The nanobody covered a patch of proline-bearing loops, a short strand and neighboring helix ends on its target, an unannotated protein from an Actinomycetes bacterium. All structures and binding effects described here were inferred by computation, not measured.

Target: MEPLRWALMEASSLNIHQVSFTSSLANTAIDAAERELHVRYGPFAELPGLEASTFEPPTGVFLVATNSLGVVGGVGVRGITPHIGEVKRLWVHDEARRQGVASSLMSAVEEASCDLGFSMLVLETGPLQPEAVSLYHSLGFDQVDELPVSVSTHHEAIRFTKQIRA

Starting nanobody: QVQLQESGGGLVQAGGSLRLSCAAAGRTFDIALMGWFRQAPGKEREFVGTMRLSNGNTYYADSVKGRFIISRDNAKNTVYLQMNSLKPEDTAVYYCAAMEISNFAKNEYNYWGQGTQVTVSS

In silico complex, binder last:
Amino acid sequence: MEPLRWALMEASSLNIHQVSFTSSLANTAIDAAERELHVRYGPFAELPGLEASTFEPPTGVFLVATNSLGVVGGVGVRGITPHIGEVKRLWVHDEARRQGVASSLMSAVEEASCDLGFSMLVLETGPLQPEAVSLYHSLGFDQVDELPVSVSTHHEAIRFTKQIRA
Amino acid sequence: QVQLQESGGGLVQAGGSLRLSCAAAGRTFDIALMGWFRQAPGKEREFVGTMRLSNGNTYYADSVKGRFIISRDNAKNTVYLQMNSLKPEDTAVYYCAAMEISNFAKNEYNYWGQGTQVTVSS
């Protein structure tokens, strides 16, 4: 009871900042995101490989959200073309959910993506992540049948795009 | 094929300034990024900063933000690195690098200059 109440109280002091993809803060967020995917799709689910160098400026970025309790979320973007970035590994700690952390991370990565020179964001999520689907709709992403670039081999992926610069 | 030639290196006292130039020749139409790396003796090459040629947006390593400014002259196919408030830690060989659009997804610079020495004395 008290650890949950403490985490909820501390989420209001959120700090979102860029980190190296190989930093301990990023590893915490990435490991948590991948564990959640394995819980949903099975421990042997084939996850897309992540190349650390592609999540570093100038062609990508990785962001973490922290509060006094530690890392409570993360998200990355990598360039597929000079104009299209792919969002990967959005994660929010269970105890920090419903406090706008995911929306804040997505707003921050959108701003960073504009600064990197992207005009469109793309992403894929799975059928076992209905809360992610709802989130992306609420953030103004459009669900599409096919992405304008080839990023995945999964036929069951639910695909989204968002124009981030007019 | 793209050829890159750096110039402007030299010896400068701490707190001073230098401007490096990188002239690009050849097939430059497909270049997405032109930027700068540096390598101090015995250390790995590190990113300094880069410019996206389509819109002129620039990106810098934290160690140089606020001190280094990348600019360009499109008529001369030249990118510049203005280095201000130089510190002894900035001593390195500076390399100009270019990335083709086809290399963007791999984040790999595929053209490199020969390098120019910058030495910052205390």
């Amino acid at each position: 009871m008290e650890p949950l109440r403490w985490a909820l109280m501390e989420a209001s002091s959120l700090n979102i900042h860029q980190v190296s993809f190989t930093s301990s803060l990023a590893n915490t967020a990435i490991d948590a995101a991948e564990r959640e995917l394995h819980v949903r799709y099975g421990p042997f689910a084939e996850l897309p490989g992540l190349e650390a160098s592609t999540f570093e400026p100038p062609t990508g970025v990785f962001l973490v959200a922290t509060n006094s309790l530690g890392v409570v979320g993360g998200v990355g973007v990598r360039g597929i073309t000079p104009h299209i970035g792919e969002v990967k590994r959005l994660w929010v700690h269970d105890e920090a959910r419903r406090q706008g952390v995911a929306s804040s991370l997505m707003s921050a990565v959108e701003e960073a993506s504009c600064d990197l020179g992207f005009s469109m964001l793309v992403l894929e999520t799975g059928p076992l992540q209905p809360e992610a689907v709802s989130l992306y709709h609420s953030l103004g992403f459009d669900q599409v049948d096919e992405l304008p670039v080839s990023v995945s081999t999964h036929h069951e992926a639910i695909r989204f795009t968002k124009q981030i610069r007019a | 094929q793209v050829q890159l030639q750096e110039s402007g290196g030299g010896l400068v006292q701490a707190g001073g300034s230098l401007r490096l130039s990188c002239a690009a020749a050849g097939r430059t139409f497909d270049i997405a990024l032109m930027g700068w790396f540096r390598q101090a003796p015995g250390k790995e090459r590190e990113f300094v900063g880069t410019m996206r040629l389509s819109n002129g947006n620039t990106y810098y390593a934290d160690s140089v933000k606020g001190r280094f400014i990348i600019s360009r002259d499109n008529a001369k196919n030249t990118v510049y690195l203005q280095m201000n408030s130089l510190k002894p830690e900035d001593t390195a060989v500076y390399y100009c690098a270019a990335m083709e659009i086809s290399n963007f997804a791999k984040n790999e610079y595929n053209y490199w200059g020969q390098g120019t020495q910058v030495t910052v004395s205390s």

At the start, the nanobody's L33, T50 and Y59 gathered around target P58, while its F104 lay against target T59, G79, T81, P82 and F118. Each step mutated the baseline, the best design so far. Residues below belong to the nanobody unless marked as the target's.

Step 1, L33I+T50D+I101M, changed all three CDRs and gave a predicted loss. L33 and T50 had rested on target P58, and I101 on target P82, but the variant could not be placed reliably. Burying aspartate beside a proline may have been costly, although no mutation was tested separately.

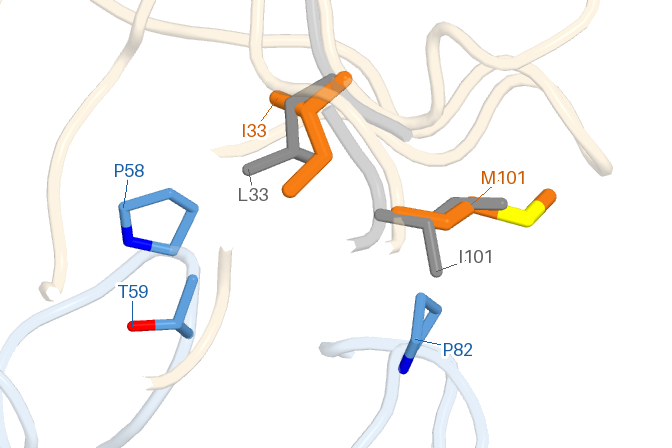
I101M and L33I overlaid on the earlier pose near target P58, T59 and P82, with old side chains gray, new ones orange and target residues blue. Here and below, any dashes link polar atoms that lie close in one sampled model; the text goes by what most predictions agree on, which may be fewer bonds.

In step 2, Y59L in CDR2 was predicted to stabilize the complex and entered the baseline. Leucine kept the contact with target P58 but gave up tyrosine's hydrogen bonds to the backbone of target D115 and L116. Meanwhile A32 reached target P82 and N107 bonded to the target E56 backbone, suggesting that the smaller side chain let the loops settle closer.

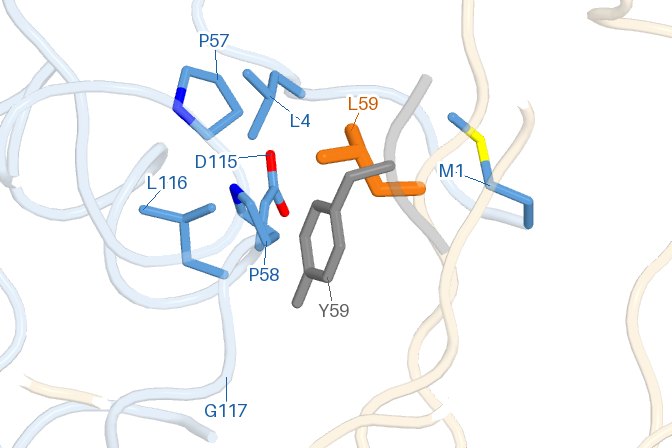
Y59L among target P57, P58, D115, L116 and G117.

Step 3, Y109F in CDR3, brought a large predicted gain and was kept. Tyrosine had only grazed target P58, whereas phenylalanine packed against it. Framework F47 also met target P57 and P58, and R52 leaned on target P82 as A32 left it. Removing the hydroxyl probably let the ring fit a nonpolar enclosure around target P58.

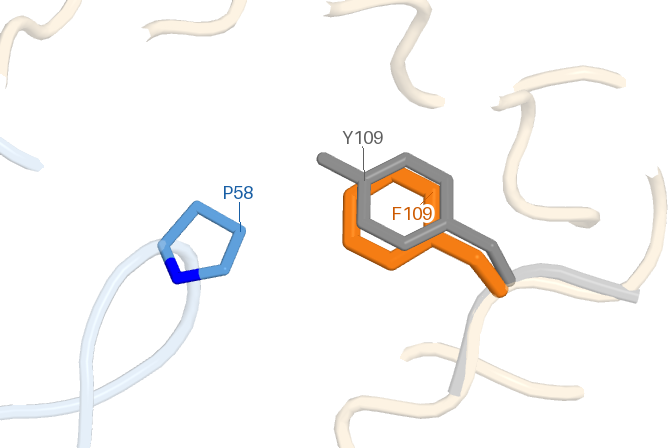
Y109F beside target P58.

R52H in CDR2, step 4, was predicted to destabilize the complex greatly. Arginine had hydrogen-bonded to the backbone of target P82 and L116. Histidine held no lasting contact and the nanobody shifted, perhaps because the shorter side chain could not bridge those loops.

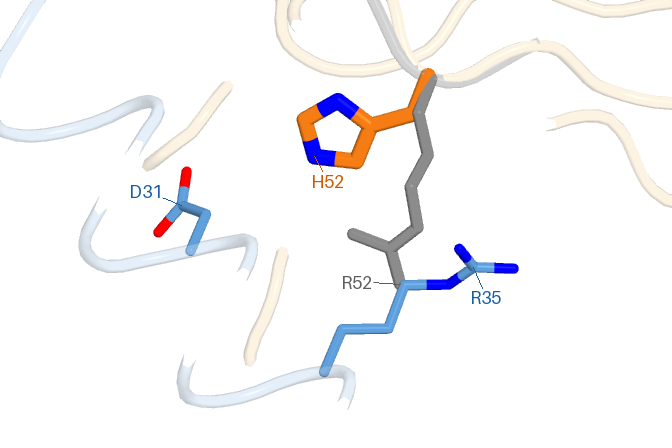
R52H with target D31 and R35, the old binder overlaid on the new pose.

Step 5 tried L59M, for a predicted loss. Methionine retained leucine's contacts with target P58 and L116 and added target P57, so lost packing was no explanation. Ordering a more flexible chain may have cost more than it returned.

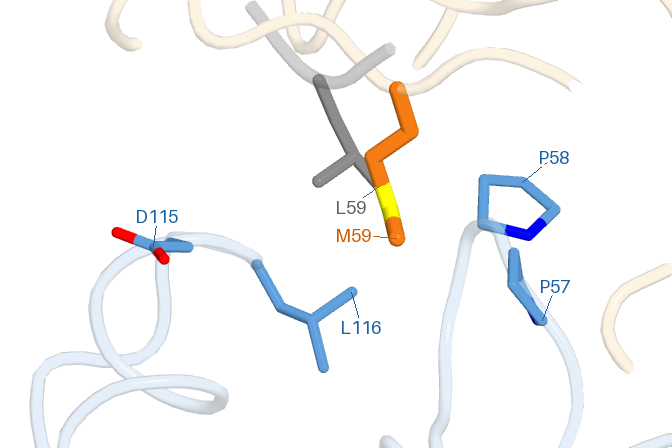
L59M near target P57, P58, D115 and L116.

With L33I+T50K+F104Y, step 6 produced a large predicted loss, and no dependable pose emerged. Lysine brought charge and length to a position facing target P58, while tyrosine added a hydroxyl to the ring lying between target T59 and F118. Either could have interfered, as could the reshaping of position 33.

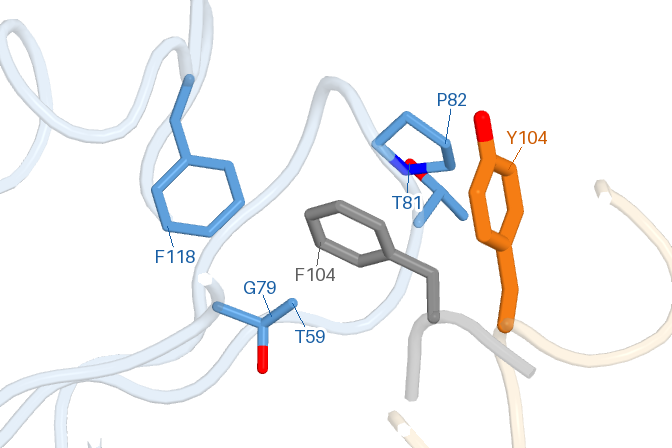
F104Y overlaid on the earlier pose among target T59, G79, T81, P82 and F118.

Step 7, N107L in CDR3, was predicted to destabilize the complex severely. Asparagine had hydrogen-bonded to target T59 and the backbone of target S53, E56 and P57. Leucine is similar in size, but its side chain cannot form such bonds, which likely explained why the variant found no convincing placement.

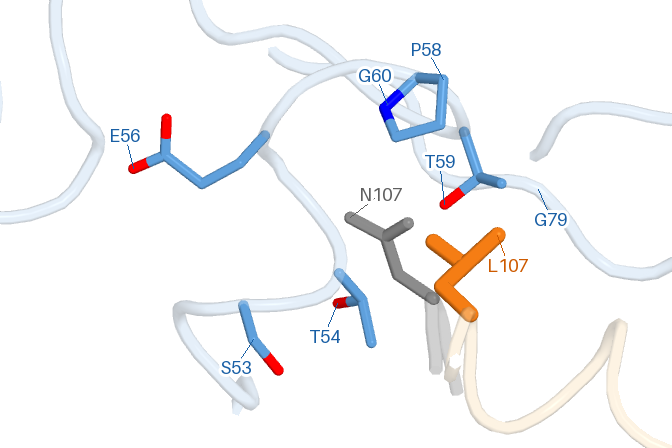
N107L overlaid on the earlier pose near target S53, E56 and T59.

Step 8 combined F29D+R52H+T58I, gave a predicted gain and became the baseline. Position 29 in CDR1 had no steady contact before or after, and position 58 in CDR2 still only brushed target D115. H52 lacked arginine's bond to target L116 but kept the one to the target P82 backbone. A32 returned to target P82, S54 bonded to target H83, and N55 to the target G117 backbone. Since R52H alone had been unfavorable, its companions may have helped seat the loop, though their shares remained unresolved.

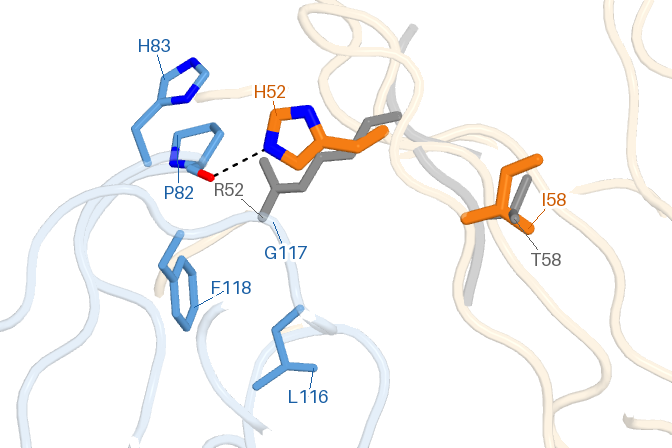
R52H and T58I with target P82, H83, L116, G117 and F118.

H52Y followed in step 9, with a predicted loss. Tyrosine bonded to the backbone of both target P82 and L116, but A32, S54 and N55 lost the contacts they had just acquired. The larger ring apparently gained its reach at its neighbors' expense.

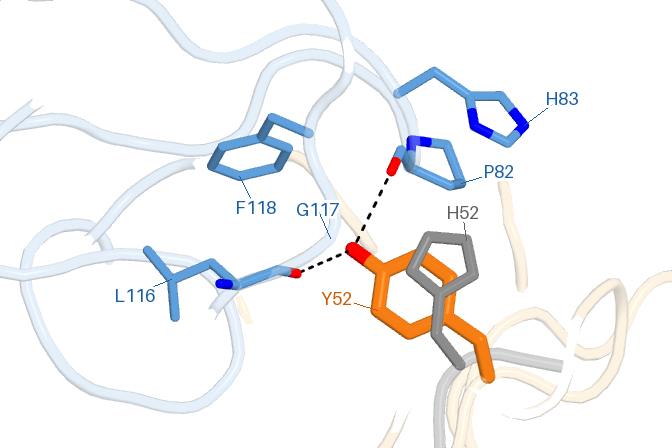
H52Y beside target P82, H83, L116 and G117.

Step 10, L33P+L59Y+M99Y, led to a large predicted loss. The original residues had touched target P58, D115 and T59, and the variant's position was uncertain. Proline might have distorted CDR1, or the tyrosines might have crowded the interface.

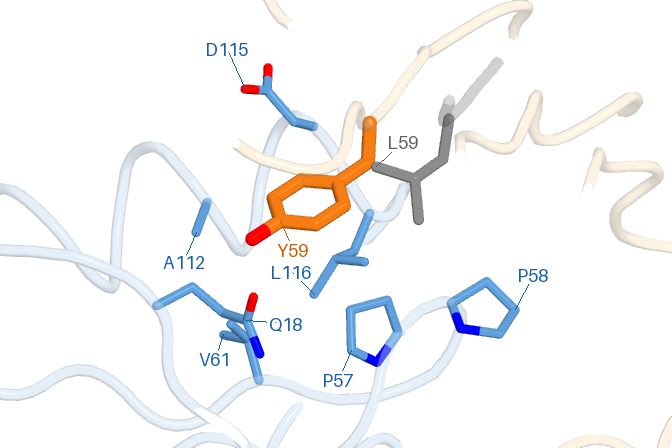
L59Y near target P57, P58, D115 and L116.

In step 11, L33V in CDR1 was predicted to destabilize the complex. Valine scarcely reached target P58, and F47 came away from target P57 and P58. Leucine's extra length seemed to support the whole cluster around these prolines.

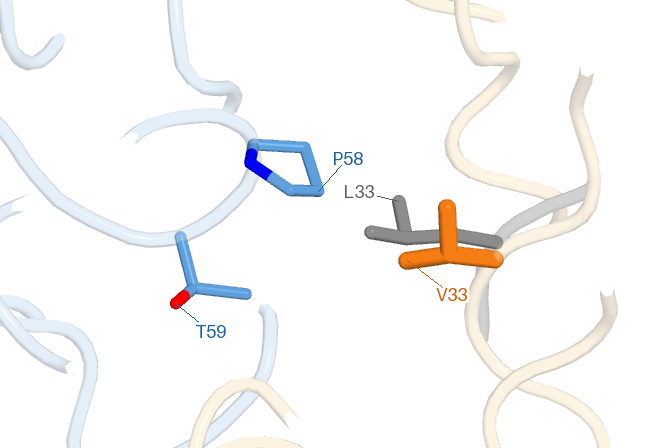
L33V beside target P58 and T59.

L59F+A105S+N107L, step 12, gave a large predicted loss and no trustworthy pose. L59 had rested on target P58 and D115, and A105 on target I80. Removing N107's hydrogen bonds could have sufficed, given step 7, so little could be concluded about the other mutations.

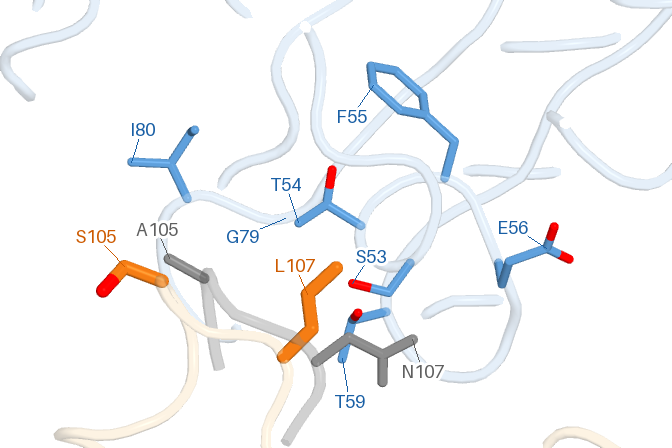
N107L and A105S overlaid on the earlier pose near target S53, E56, T59 and I80.

Step 13 introduced L33M, and the result was a predicted loss. Methionine still touched target P58, but A32 left target P82, H52 left target G117, and L59 left target D115. Together with L33V, this suggested that leucine's shape mattered beyond its hydrophobicity.

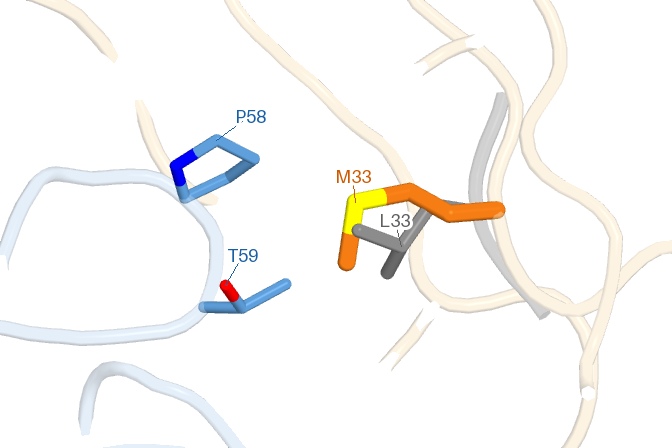
L33M beside target P58 and T59.

In step 14, N57Y in CDR2 left predicted stability essentially unchanged and was not adopted. Tyrosine traded a hydrogen bond to the target D115 backbone for one to the target A166 backbone, adding packing against target C114 and A166. The exchanges appeared to cancel.

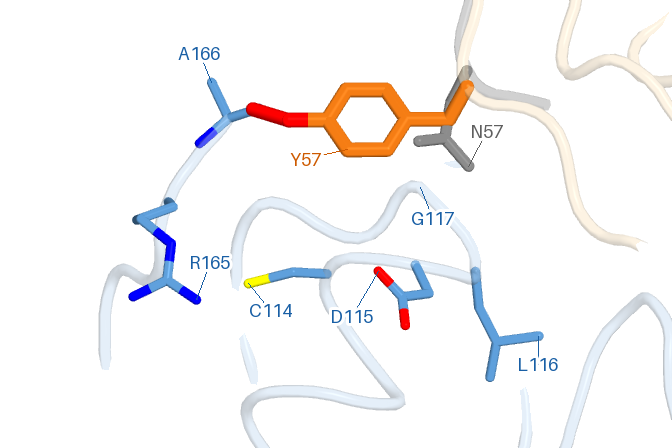
N57Y among target C114, D115, G117 and A166.

Step 15, T50Y in CDR2, was predicted to destabilize the complex sharply. Tyrosine still contacted target P58, but F47 no longer did. H52 moved from target P82 to target L116, and N57 bonded to the target C114 backbone. The bulky ring probably wedged the interface out of register.

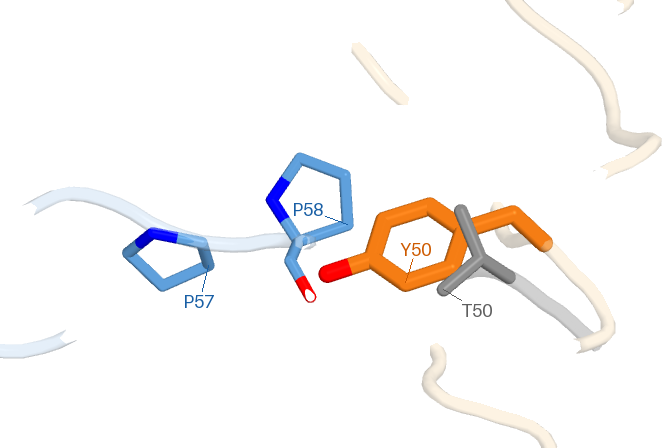
T50Y beside target P57 and P58.

L59R in step 16 brought a large predicted loss. Arginine hydrogen-bonded to target Q18 and touched target L116, but abandoned leucine's packing against target P58 and D115, while H52 lost target G117. The new polar contact seemed a poor substitute for nonpolar cover over the proline.

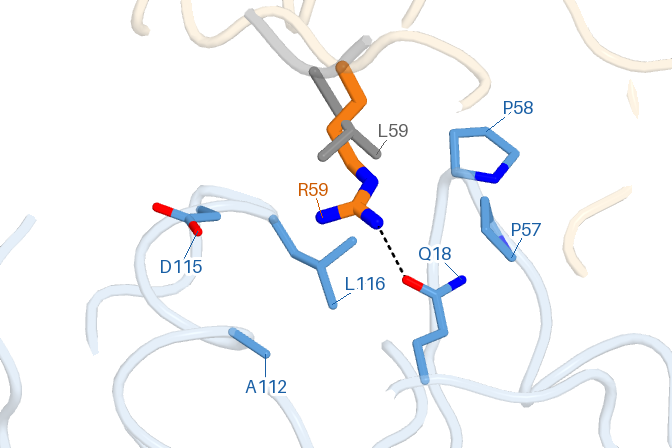
L59R with target Q18, P58, D115 and L116.

Step 17, F109S, was predicted to destabilize the complex strongly. Without the ring that had lain against target P58, the nanobody had no well-defined placement. Small, polar serine presumably left that side of the enclosure open.

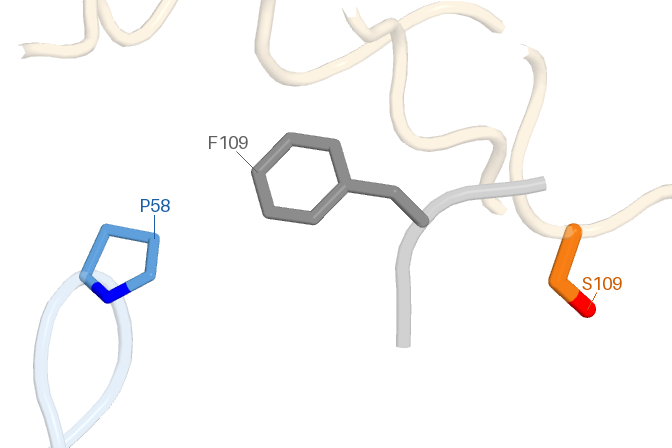
F109S overlaid on the earlier pose beside target P58.

For step 18, N107G yielded a predicted loss. Glycine only skimmed target S53, T54 and T59, and asparagine's hydrogen bonds disappeared. The K106 backbone picked up a bond to target S53, which may have made this milder than N107L.

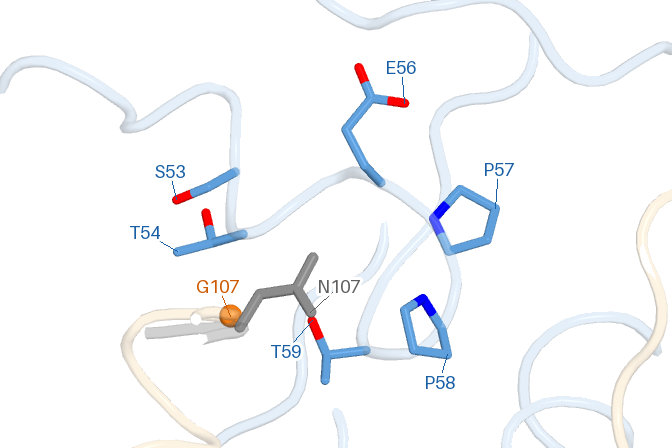
N107G near target S53, T54, E56, P57 and T59.

The best design was the baseline from step 8, carrying F29D+R52H+T58I+Y59L+Y109F. It had a confidently modelled interface and a large predicted gain over the start.

Final nanobody: QVQLQESGGGLVQAGGSLRLSCAAAGRTDDIALMGWFRQAPGKEREFVGTMHLSNGNILYADSVKGRFIISRDNAKNTVYLQMNSLKPEDTAVYYCAAMEISNFAKNEFNYWGQGTQVTVSS

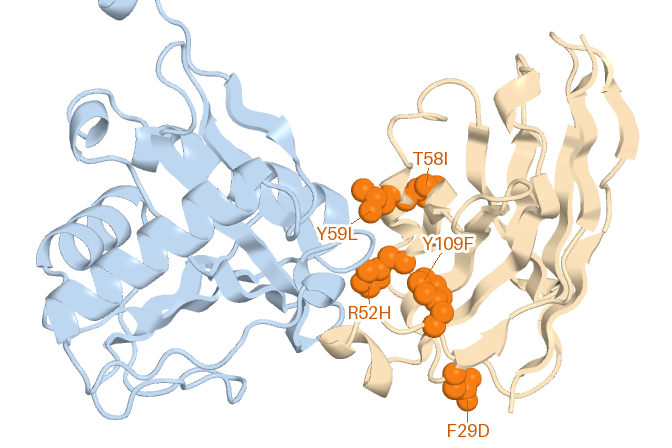
The final complex, with the target pale blue, the binder pale orange and side chains differing from the start as orange spheres.

The predictions favored a snug, largely nonpolar enclosure around target P58: leucine at 33 and 59, phenylalanine at 47 and 109, and compact threonine at 50. Beside it, they favored asparagine at 107 to hydrogen-bond with the target backbone. Around target P82, H83 and G117, they favored H52 working with S54 and N55, but only in the company of F29D+T58I. F104 spanned the patch, though it was never mutated alone, and position 57 accepted either asparagine or tyrosine. The changes to avoid were a bulky ring at 50, tyrosine at 52, arginine at 59, valine or methionine at 33, a hydroxyl-bearing residue at 109, and removal of the amide at 107.